Shaping a minibinder against a Neptunevirus oxygenase domain protein

A tryptophan in a loop marks the binding site on this target, a 2OG-Fe(II) oxygenase superfamily domain containing protein from Neptunevirus. Tyrosines, prolines and valines add further nonpolar surface, with polar residues alongside.

Target sequence: MRESIWTHNVQQHHKLKKLVLKQIAEFGSNPFDKGADKICNTDYFLNKSPQEKPYAHTFFEYAYDMIDVIYNRYGISSLEITDIWFQQYVTGNTHAWHVHPQTSIGFIYFVELPDSDYSTQFYHVEQNAVIQPEVSEGQVLIFPGYYPHRSPLITSDCQKTIISGNISFNMTKSEVFDYE

Starting minibinder: GKTKKELVREAADSIQDVMEEFLRLSEGSDDPDAVEITYVKLMGMRGQIVWIASHNDFRLLNRTLEGVRADERIPAELKQKIVDIVDEFKRELQ

Co-folded model of the target and the binder:
Amino acid sequence: MRESIWTHNVQQHHKLKKLVLKQIAEFGSNPFDKGADKICNTDYFLNKSPQEKPYAHTFFEYAYDMIDVIYNRYGISSLEITDIWFQQYVTGNTHAWHVHPQTSIGFIYFVELPDSDYSTQFYHVEQNAVIQPEVSEGQVLIFPGYYPHRSPLITSDCQKTIISGNISFNMTKSEVFDYE
Amino acid sequence: GKTKKELVREAADSIQDVMEEFLRLSEGSDDPDAVEITYVKLMGMRGQIVWIASHNDFRLLNRTLEGVRADERIPAELKQKIVDIVDEFKRELQ
Repeated sequence: MRESIWTHNVQQHHKLKKLVLKQIAEFGSNPFDKGADKICNTDYFLNKSPQEKPYAHTFFEYAYDMIDVIYNRYGISSLEITDIWFQQYVTGNTHAWHVHPQTSIGFIYFVELPDSDYSTQFYHVEQNAVIQPEVSEGQVLIFPGYYPHRSPLITSDCQKTIISGNISFNMTKSEVFDYE
Repeated sequence: GKTKKELVREAADSIQDVMEEFLRLSEGSDDPDAVEITYVKLMGMRGQIVWIASHNDFRLLNRTLEGVRADERIPAELKQKIVDIVDEFKRELQ
């Protein structure tokens, strides 16, 4: 399988969810409402390293096998988690199209996903199409850093919570995203 | 001579300029959602240029350029600018 956007299942999601939601709540309320973006709560703009975020430590403790899969899939010798943050969305919230082009890959863990229609939308650069991968709560979406993506408008009375991050590495393989 | 990082920045900045001109030329469009998707396509291409510096795979960029050429919302002059930017980028990295 050579899909550029792929998923990883968090085996103990229900335990991880409970812990990280509690840890996220300890950050208090940090809304972001600027331009086309409205996010109920996020720590993205707090300028904290991953080491300063208890939920990040907890996430990787439970999702360590994802790191092994990443190493094997991309044929790399080392990687760095350069950023990790959470975002919580309620009715009326959205995050407009954006990219993280200086990162190798991004990931999005769906801590809470009340409806799969609220999952991340991507512009698949090589296919020239908007796609919305089929995901469920407890899964992690992994994708190339240059893929534009957005969080669609939440239209129902519910809450979505994600933990997202950026990973940098130097690949040892010449072809990672072969769709031919 | 220019470093790889300088070449990447120049190409990405040039694509950003085309993106901004595209938005100016598209003001008042009868289909602003389609304009946004074309803008996002160009955003992806710009990101891909930055990404290639770390991963050295020009085949992905060629495929994306085919999608740019086929997009009827991009004026021919801007398509030619994009082609020129990509061709120069490839030449300079060889």

The binder has 94 residues, and every residue named here with a higher number belongs to the target. At the start, the binder's second helix supplies most of the interface, meeting the landmark Trp97 as well as Tyr123, Tyr146 and Pro148, while its third helix reaches Val125, Glu126 and Tyr179. All structures and outcomes here come from computed predictions, and none is measured. Each candidate is made from, and compared with, the best design so far, called the reference.

1. Does mutating glycine 47 to valine bring about stronger binding than that of the starting design? Prediction: No, binding weakens. Gly47, in helix 2, only grazes the target's Pro101 and Tyr146. Valine rests against Val99 and Tyr146, and binder Glu36 gains a hydrogen bond to Trp97, but Val50, His55 and Thr64 each lose a contact. A side chain here may alter how the helix sits.

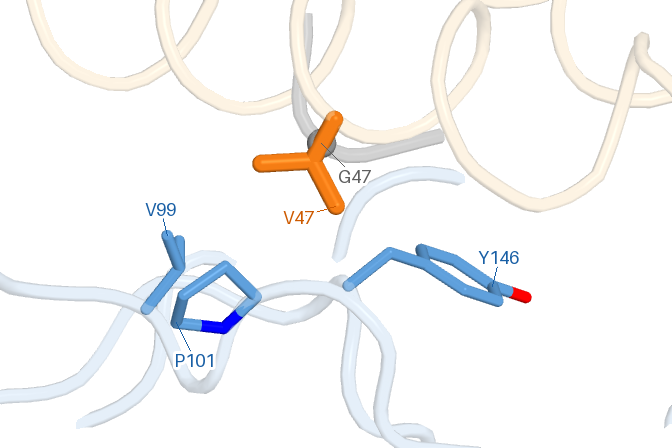
Glycine 47 to valine, with the old residue in gray, the new in orange, and the target's Val99, Pro101 and Tyr146 in blue. Each close-up shows one of several predicted models, with close polar atoms joined by dashes; the text counts only contacts that most of the models share.

2. Would the valine 40 to tryptophan candidate be preferred over the reference for engaging the target? Prediction: No, the reference binds far better. Val40, in helix 2, nestles among the target's Trp97, Tyr123 and Pro148. With tryptophan, the binder cannot be placed reliably, which suggests that this hydrophobic niche is too small for a double ring.

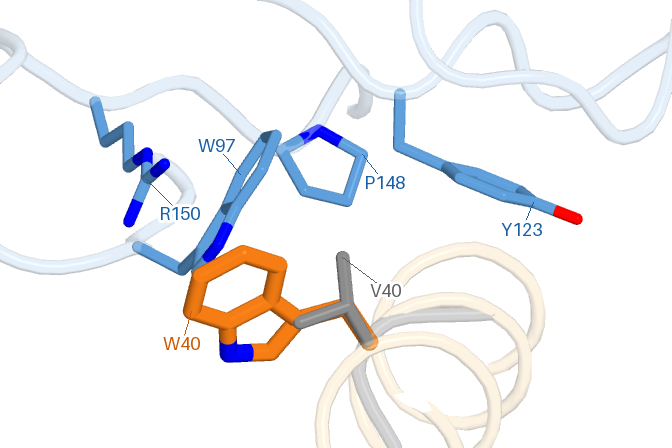
Valine 40 to tryptophan, laid onto the reference pose beside the target's Trp97, Tyr123, Pro148 and Arg150.

3. Does glutamate 36 to phenylalanine disrupt the binder's association with the target? Prediction: Yes, association is severely disrupted. Glu36, in helix 2, lies against the target's Trp97. An aromatic ring might seem a natural partner for tryptophan, yet no dependable bound arrangement emerges, leaving no new contacts to explain the loss.

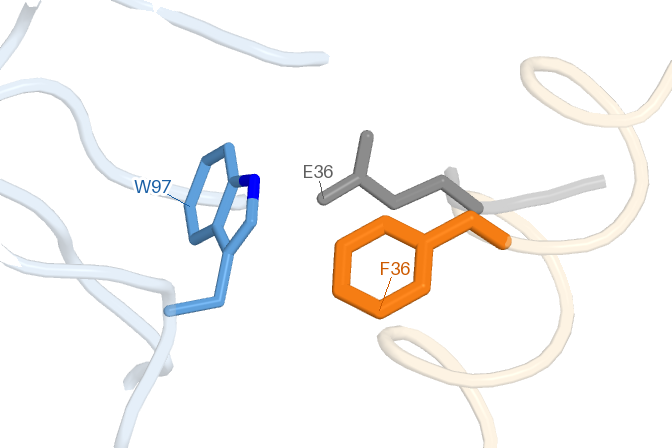
Glutamate 36 to phenylalanine beside the target's Trp97.

4. Does tryptophan 51 to tyrosine give stronger binding than the reference has? Prediction: No; binding roughly matches the reference. Trp51, in helix 2, hydrogen bonds to the backbone of the target's Ser104 and touches Ser104, Tyr146, Met171 and Phe177. Tyrosine keeps only the Tyr146 contact, so the larger ring's other interactions appear to bring little net benefit. The starting design stays as the reference.

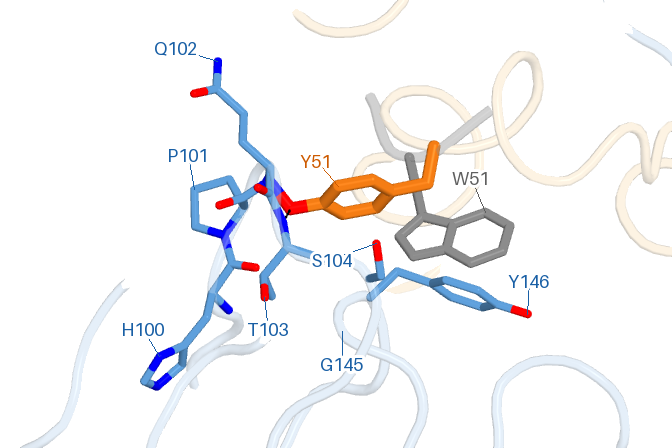
Tryptophan 51 to tyrosine, with target residues including Pro101, Ser104 and Tyr146.

5. Would a candidate combining glycine 44 to tyrosine with tryptophan 51 to isoleucine be preferred over the reference? Prediction: No, the reference binds better. Gly44, in helix 2, skims the target's Val125, Tyr146 and Pro148. Tyrosine presses on these and hydrogen bonds to Glu126, while Ile51 keeps Tyr146 and Phe177 but gives up Ser104 and Met171. Binder Lys41 and Met43 lose Tyr123 and Pro148, respectively. Neither mutation can be blamed alone.

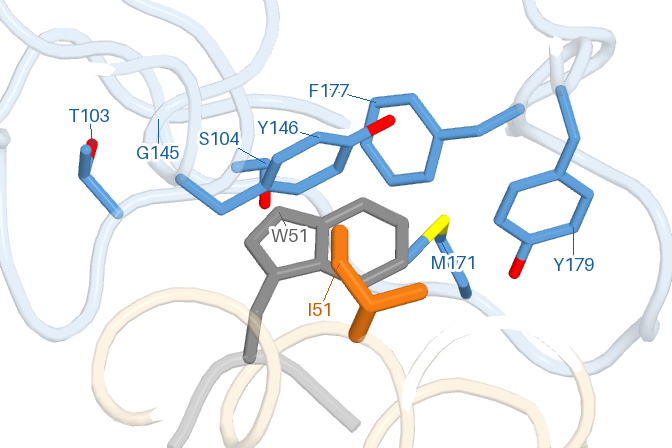
Tryptophan 51 to isoleucine, with target residues including Ser104, Tyr146, Met171 and Phe177.

6. Does glycine 47 to tryptophan disrupt association with the target? Prediction: Yes, and severely. Glycine's light touch on the target's Pro101 and Tyr146 gives way to a complex with no trustworthy arrangement. Together with the valine result, this suggests that the helix passes too close to the target here to carry much bulk.

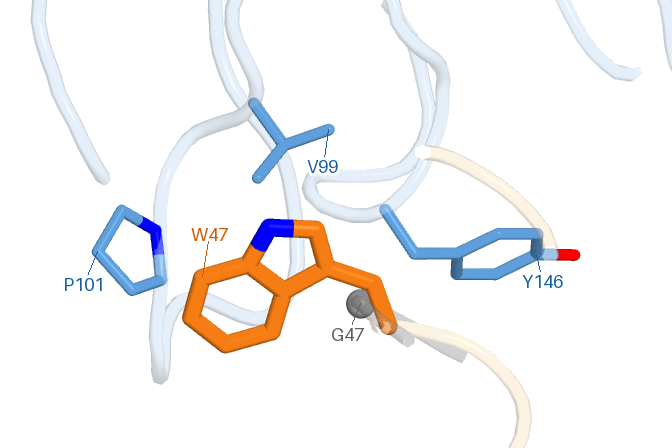
Glycine 47 to tryptophan near the target's Val99, Pro101 and Tyr146.

7. Does methionine 43 to isoleucine bring about stronger binding? Prediction: No; binding is about level with the reference. Met43, in helix 2, stretches across the target's Trp97, His98, Val99 and Pro148, whereas the shorter isoleucine reaches only Trp97. Binder Glu36 gains a hydrogen bond to Trp97 and a salt bridge to Arg150, perhaps offsetting the lost packing. Methionine stays.

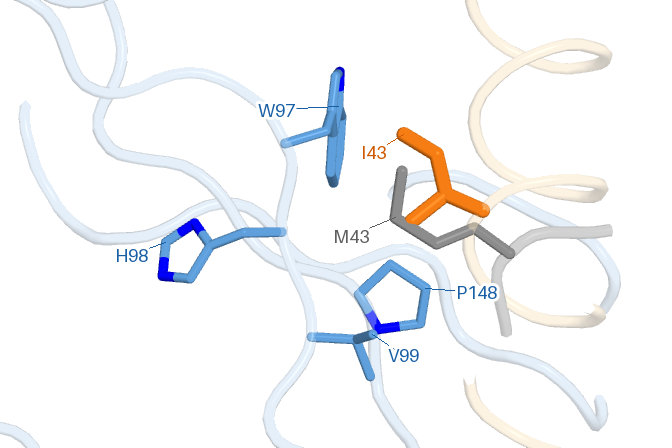
Methionine 43 to isoleucine beside the target's Trp97, His98, Val99 and Pro148.

8. Would the glutamate 36 to tyrosine candidate be preferred for engaging the target? Prediction: No, the reference binds better. Tyrosine leans on the target's Trp97 as glutamate does, adding no new partner, while binder Val50 and His55 lose Gln102 and Ser104, respectively. Since phenylalanine also fares poorly, aromatic rings seem ill suited to this position.

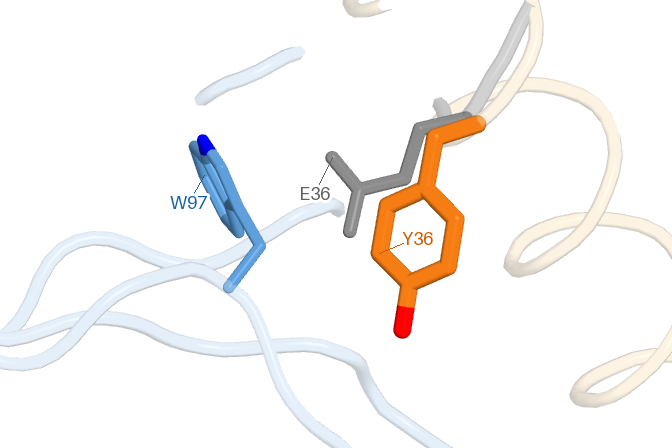
Glutamate 36 to tyrosine beside the target's Trp97, with the old binder laid onto the new pose.

9. Does tryptophan 51 to valine disrupt the binder's association with the target? Prediction: No, association is promoted. Valine retains the target's Tyr146 and Phe177 while surrendering the Ser104 hydrogen bond and the packing with Ser104 and Met171. No added contact explains the gain, though a compact hydrophobic group may fit more easily against the two rings. This candidate becomes the reference.

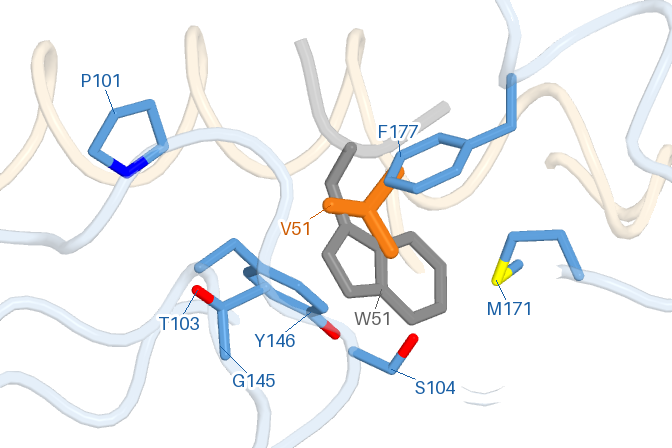
Tryptophan 51 to valine, with target residues including Ser104, Tyr146, Met171 and Phe177.

10. Do arginine 63 to tyrosine and valine 68 to leucine together produce stronger binding than the reference? Prediction: No, binding weakens greatly. Both positions are in helix 3, where Arg63 makes a backbone hydrogen bond to the target's Asn128 and Val68 just brushes that residue. The candidate has no reliable placement on the target, and the two effects cannot be separated.

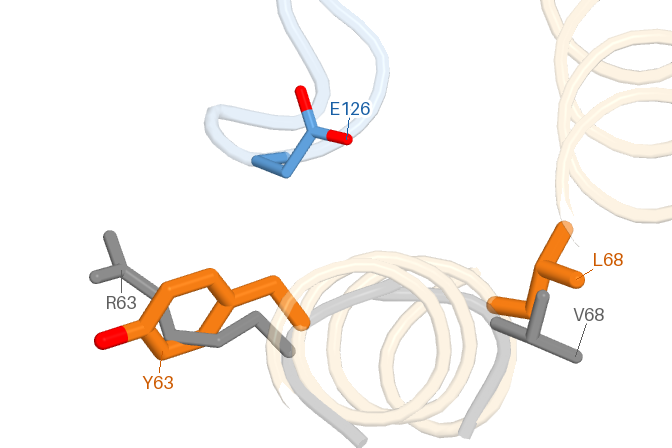
Arginine 63 to tyrosine and valine 68 to leucine, laid onto the reference pose with the target's Glu126.

11. Would glycine 47 to asparagine, paired with valine 68 to leucine, be preferred over the reference? Prediction: No, the reference binds far better. Asn47 meets the target's Val99 and Pro101 in place of glycine's faint contact with Tyr146, and Leu68 has no lasting partner. The binder shifts, making some new contacts but losing the hydrogen bond from its Gln48 to Glu126. Crowding at 47 would fit the earlier results, although leucine may also contribute.

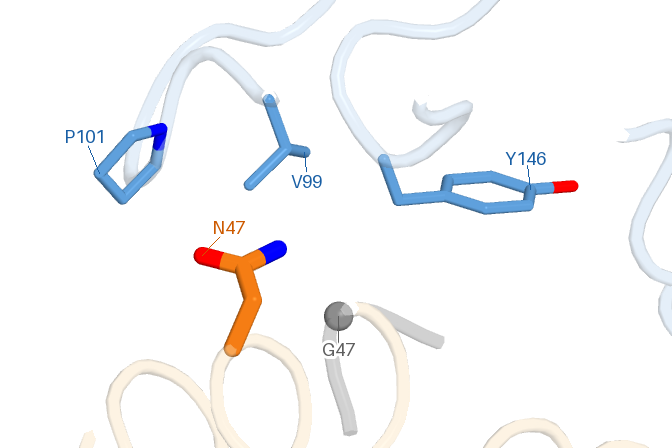
Glycine 47 to asparagine near the target's Val99, Pro101 and Tyr146.

12. Does lysine 41 to arginine disrupt association with the target? Prediction: No, association is essentially unaffected. Lys41, in helix 2, lies along the target's Tyr123. Arginine preserves that contact and the positive charge, and adds a hydrogen bond to the same tyrosine. The extra bond brings no clear advantage, and the reference is unchanged.

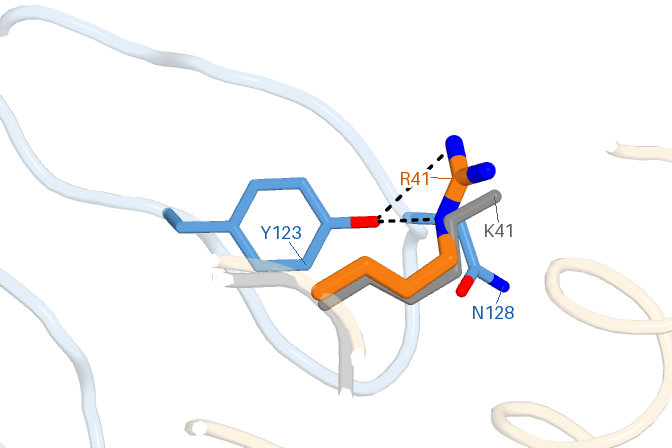
Lysine 41 to arginine beside the target's Tyr123 and Asn128.

13. Do lysine 5 to glutamate and lysine 41 to threonine bring about stronger binding? Prediction: No, binding weakens sharply. Lys5, in helix 1, has no regular target contact, while Lys41 rests on Tyr123. The candidate yields no credible bound position. Threonine may be too short to replace lysine against that ring, but the charge reversal at 5 could matter too.

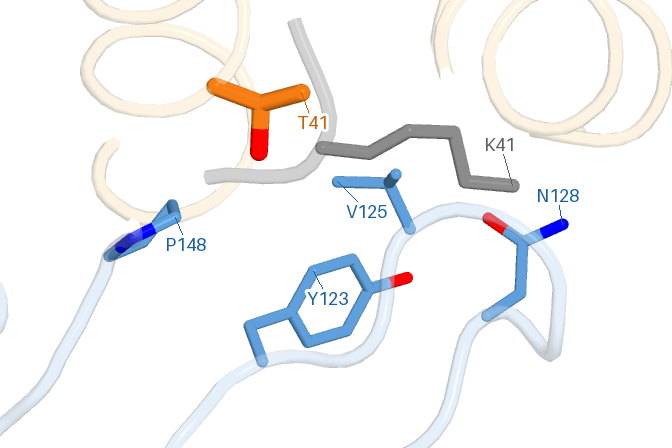
Lysine 41 to threonine with the target's Tyr123, Val125, Asn128 and Pro148.

14. Would the isoleucine 52 to serine candidate be preferred over the reference? Prediction: No, the reference binds much better. Ile52, in helix 2, hardly reaches the target's Tyr146, and serine makes no stable contact. Yet the binder moves, with Gln48 losing its hydrogen bond to Glu126, Val51 leaving Phe177, and Thr64 leaving Val125. Isoleucine's hydrophobic bulk may hold these binder residues in position.

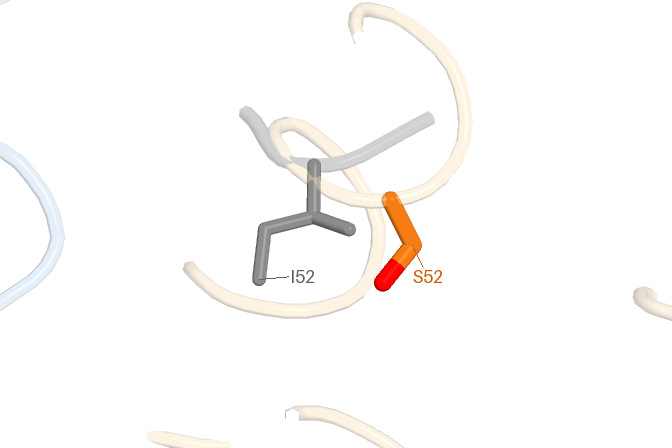
Isoleucine 52 to serine, with the old binder laid onto the new pose and no target residue near enough to draw.

15. Does glycine 44 to methionine disrupt the binder's association with the target? Prediction: Yes, association is greatly disrupted. Where glycine makes only glancing contact, methionine lies against the target's Tyr123, Val125, Tyr146, Tyr147 and Pro148. The binder shifts, and although its Glu36 gains bonds to Trp97 and Arg150, Gln48 loses its bond to Glu126 and Val51 leaves Phe177. The added side chain probably wedges the helix out of place.

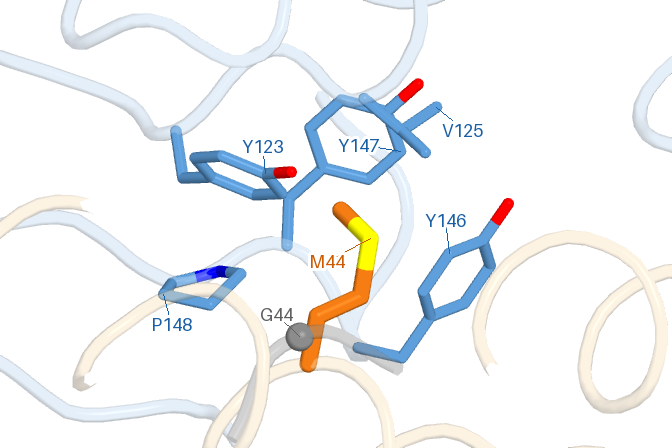
Glycine 44 to methionine among the target's Tyr123, Val125, Tyr146, Tyr147 and Pro148.

16. Do alanine 11 to leucine and lysine 41 to arginine together give stronger binding than the reference? Prediction: Yes, stronger binding results. Arg41 again adds a hydrogen bond to the target's Tyr123, while position 11, in helix 1, has no consistent target contact before or after. Because arginine alone makes little difference, leucine seems to contribute, by itself or with arginine, perhaps by firming up the binder's fold. Both mutations enter the reference.

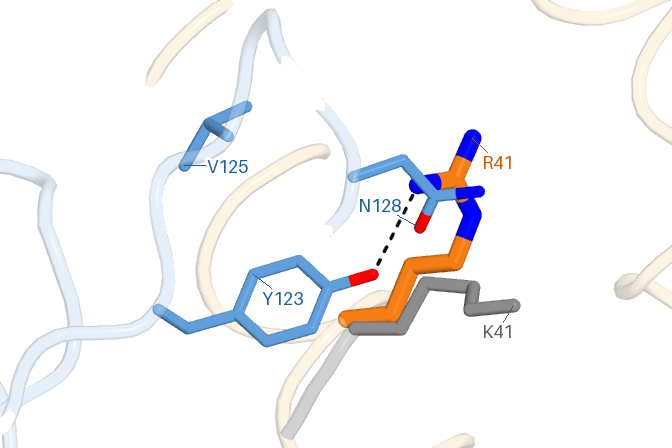
Lysine 41 to arginine with the target's Tyr123, Val125 and Asn128.

17. Would the methionine 45 to leucine candidate be preferred for engaging the target? Prediction: Yes, it binds better. Either side chain at this helix 2 position only grazes the target's Val125. However, binder Arg41 moves its hydrogen bond from Tyr123 to the Val125 backbone, and binder loop residues Asp71 and Arg73 gain hydrogen bonds to Asn128 and Tyr123, respectively. Leucine appears to act indirectly, letting these polar groups settle, and is carried forward.

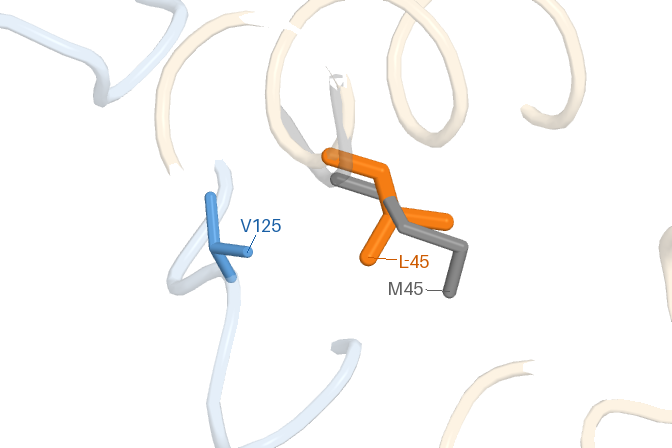
Methionine 45 to leucine beside the target's Val125.

18. Does arginine 41 to lysine disrupt association with the target? Prediction: Yes, association is disrupted. Arg41 touches the target's Tyr123 and Asn128 and bonds to the Val125 backbone. Lysine keeps Tyr123 but bonds to Asn128 instead, and binder Asp71 and Arg73 both lose their hydrogen bonds to that asparagine. Though the two residues are interchangeable in candidate 12, arginine's broad, forked tip seems to matter once this network exists. Arginine stays.

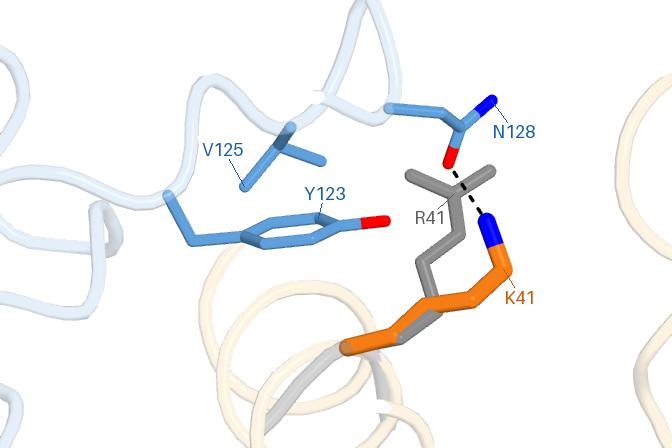
Arginine 41 to lysine beside the target's Tyr123, Val125 and Asn128.

The best design overall is candidate 17, predicted to bind far better than the start, with a confidently modelled interface. It carries alanine 11 to leucine, lysine 41 to arginine, methionine 45 to leucine and tryptophan 51 to valine.

Final sequence: GKTKKELVRELADSIQDVMEEFLRLSEGSDDPDAVEITYVRLMGLRGQIVVIASHNDFRLLNRTLEGVRADERIPAELKQKIVDIVDEFKRELQ

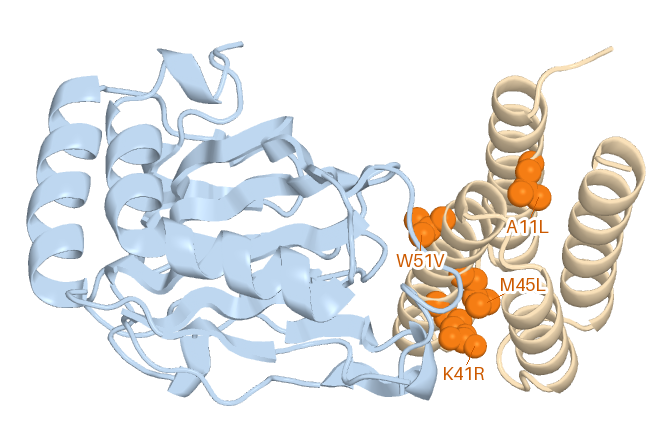
The whole final complex, with the target in pale blue, the binder in pale orange, and side chains that differ from the start as orange spheres.

What does this target want from a binder? The predictions favor a closely seated helix with modest hydrophobic side chains: Val40 among the target's Trp97, Tyr123 and Pro148, Met43 across His98, Val99 and Pro148 (isoleucine does about as well), and Val51 against Tyr146 and Phe177. Leu45, Ile52 and probably Leu11 appear to give indirect hydrophobic support.

Around this core, the predictions favor polar partners. Binder Gln48 bonds to Glu126, Arg41 to the Val125 backbone, Asp71 to Asn128, and Arg73 to Tyr123 and Asn128. Near the end of the target chain, binder His55 bonds to Thr172, Asp57 bonds to the Glu175 backbone, and Arg63 forms a salt bridge with Asp178, while Leu60 rests on Phe177 and Asp178.

The predictions disfavor aromatic rings at 36, tryptophan at 40, serine at 52, and added bulk at 44 and 47. At those last two positions they favor glycine, even when a larger residue touches more of the target.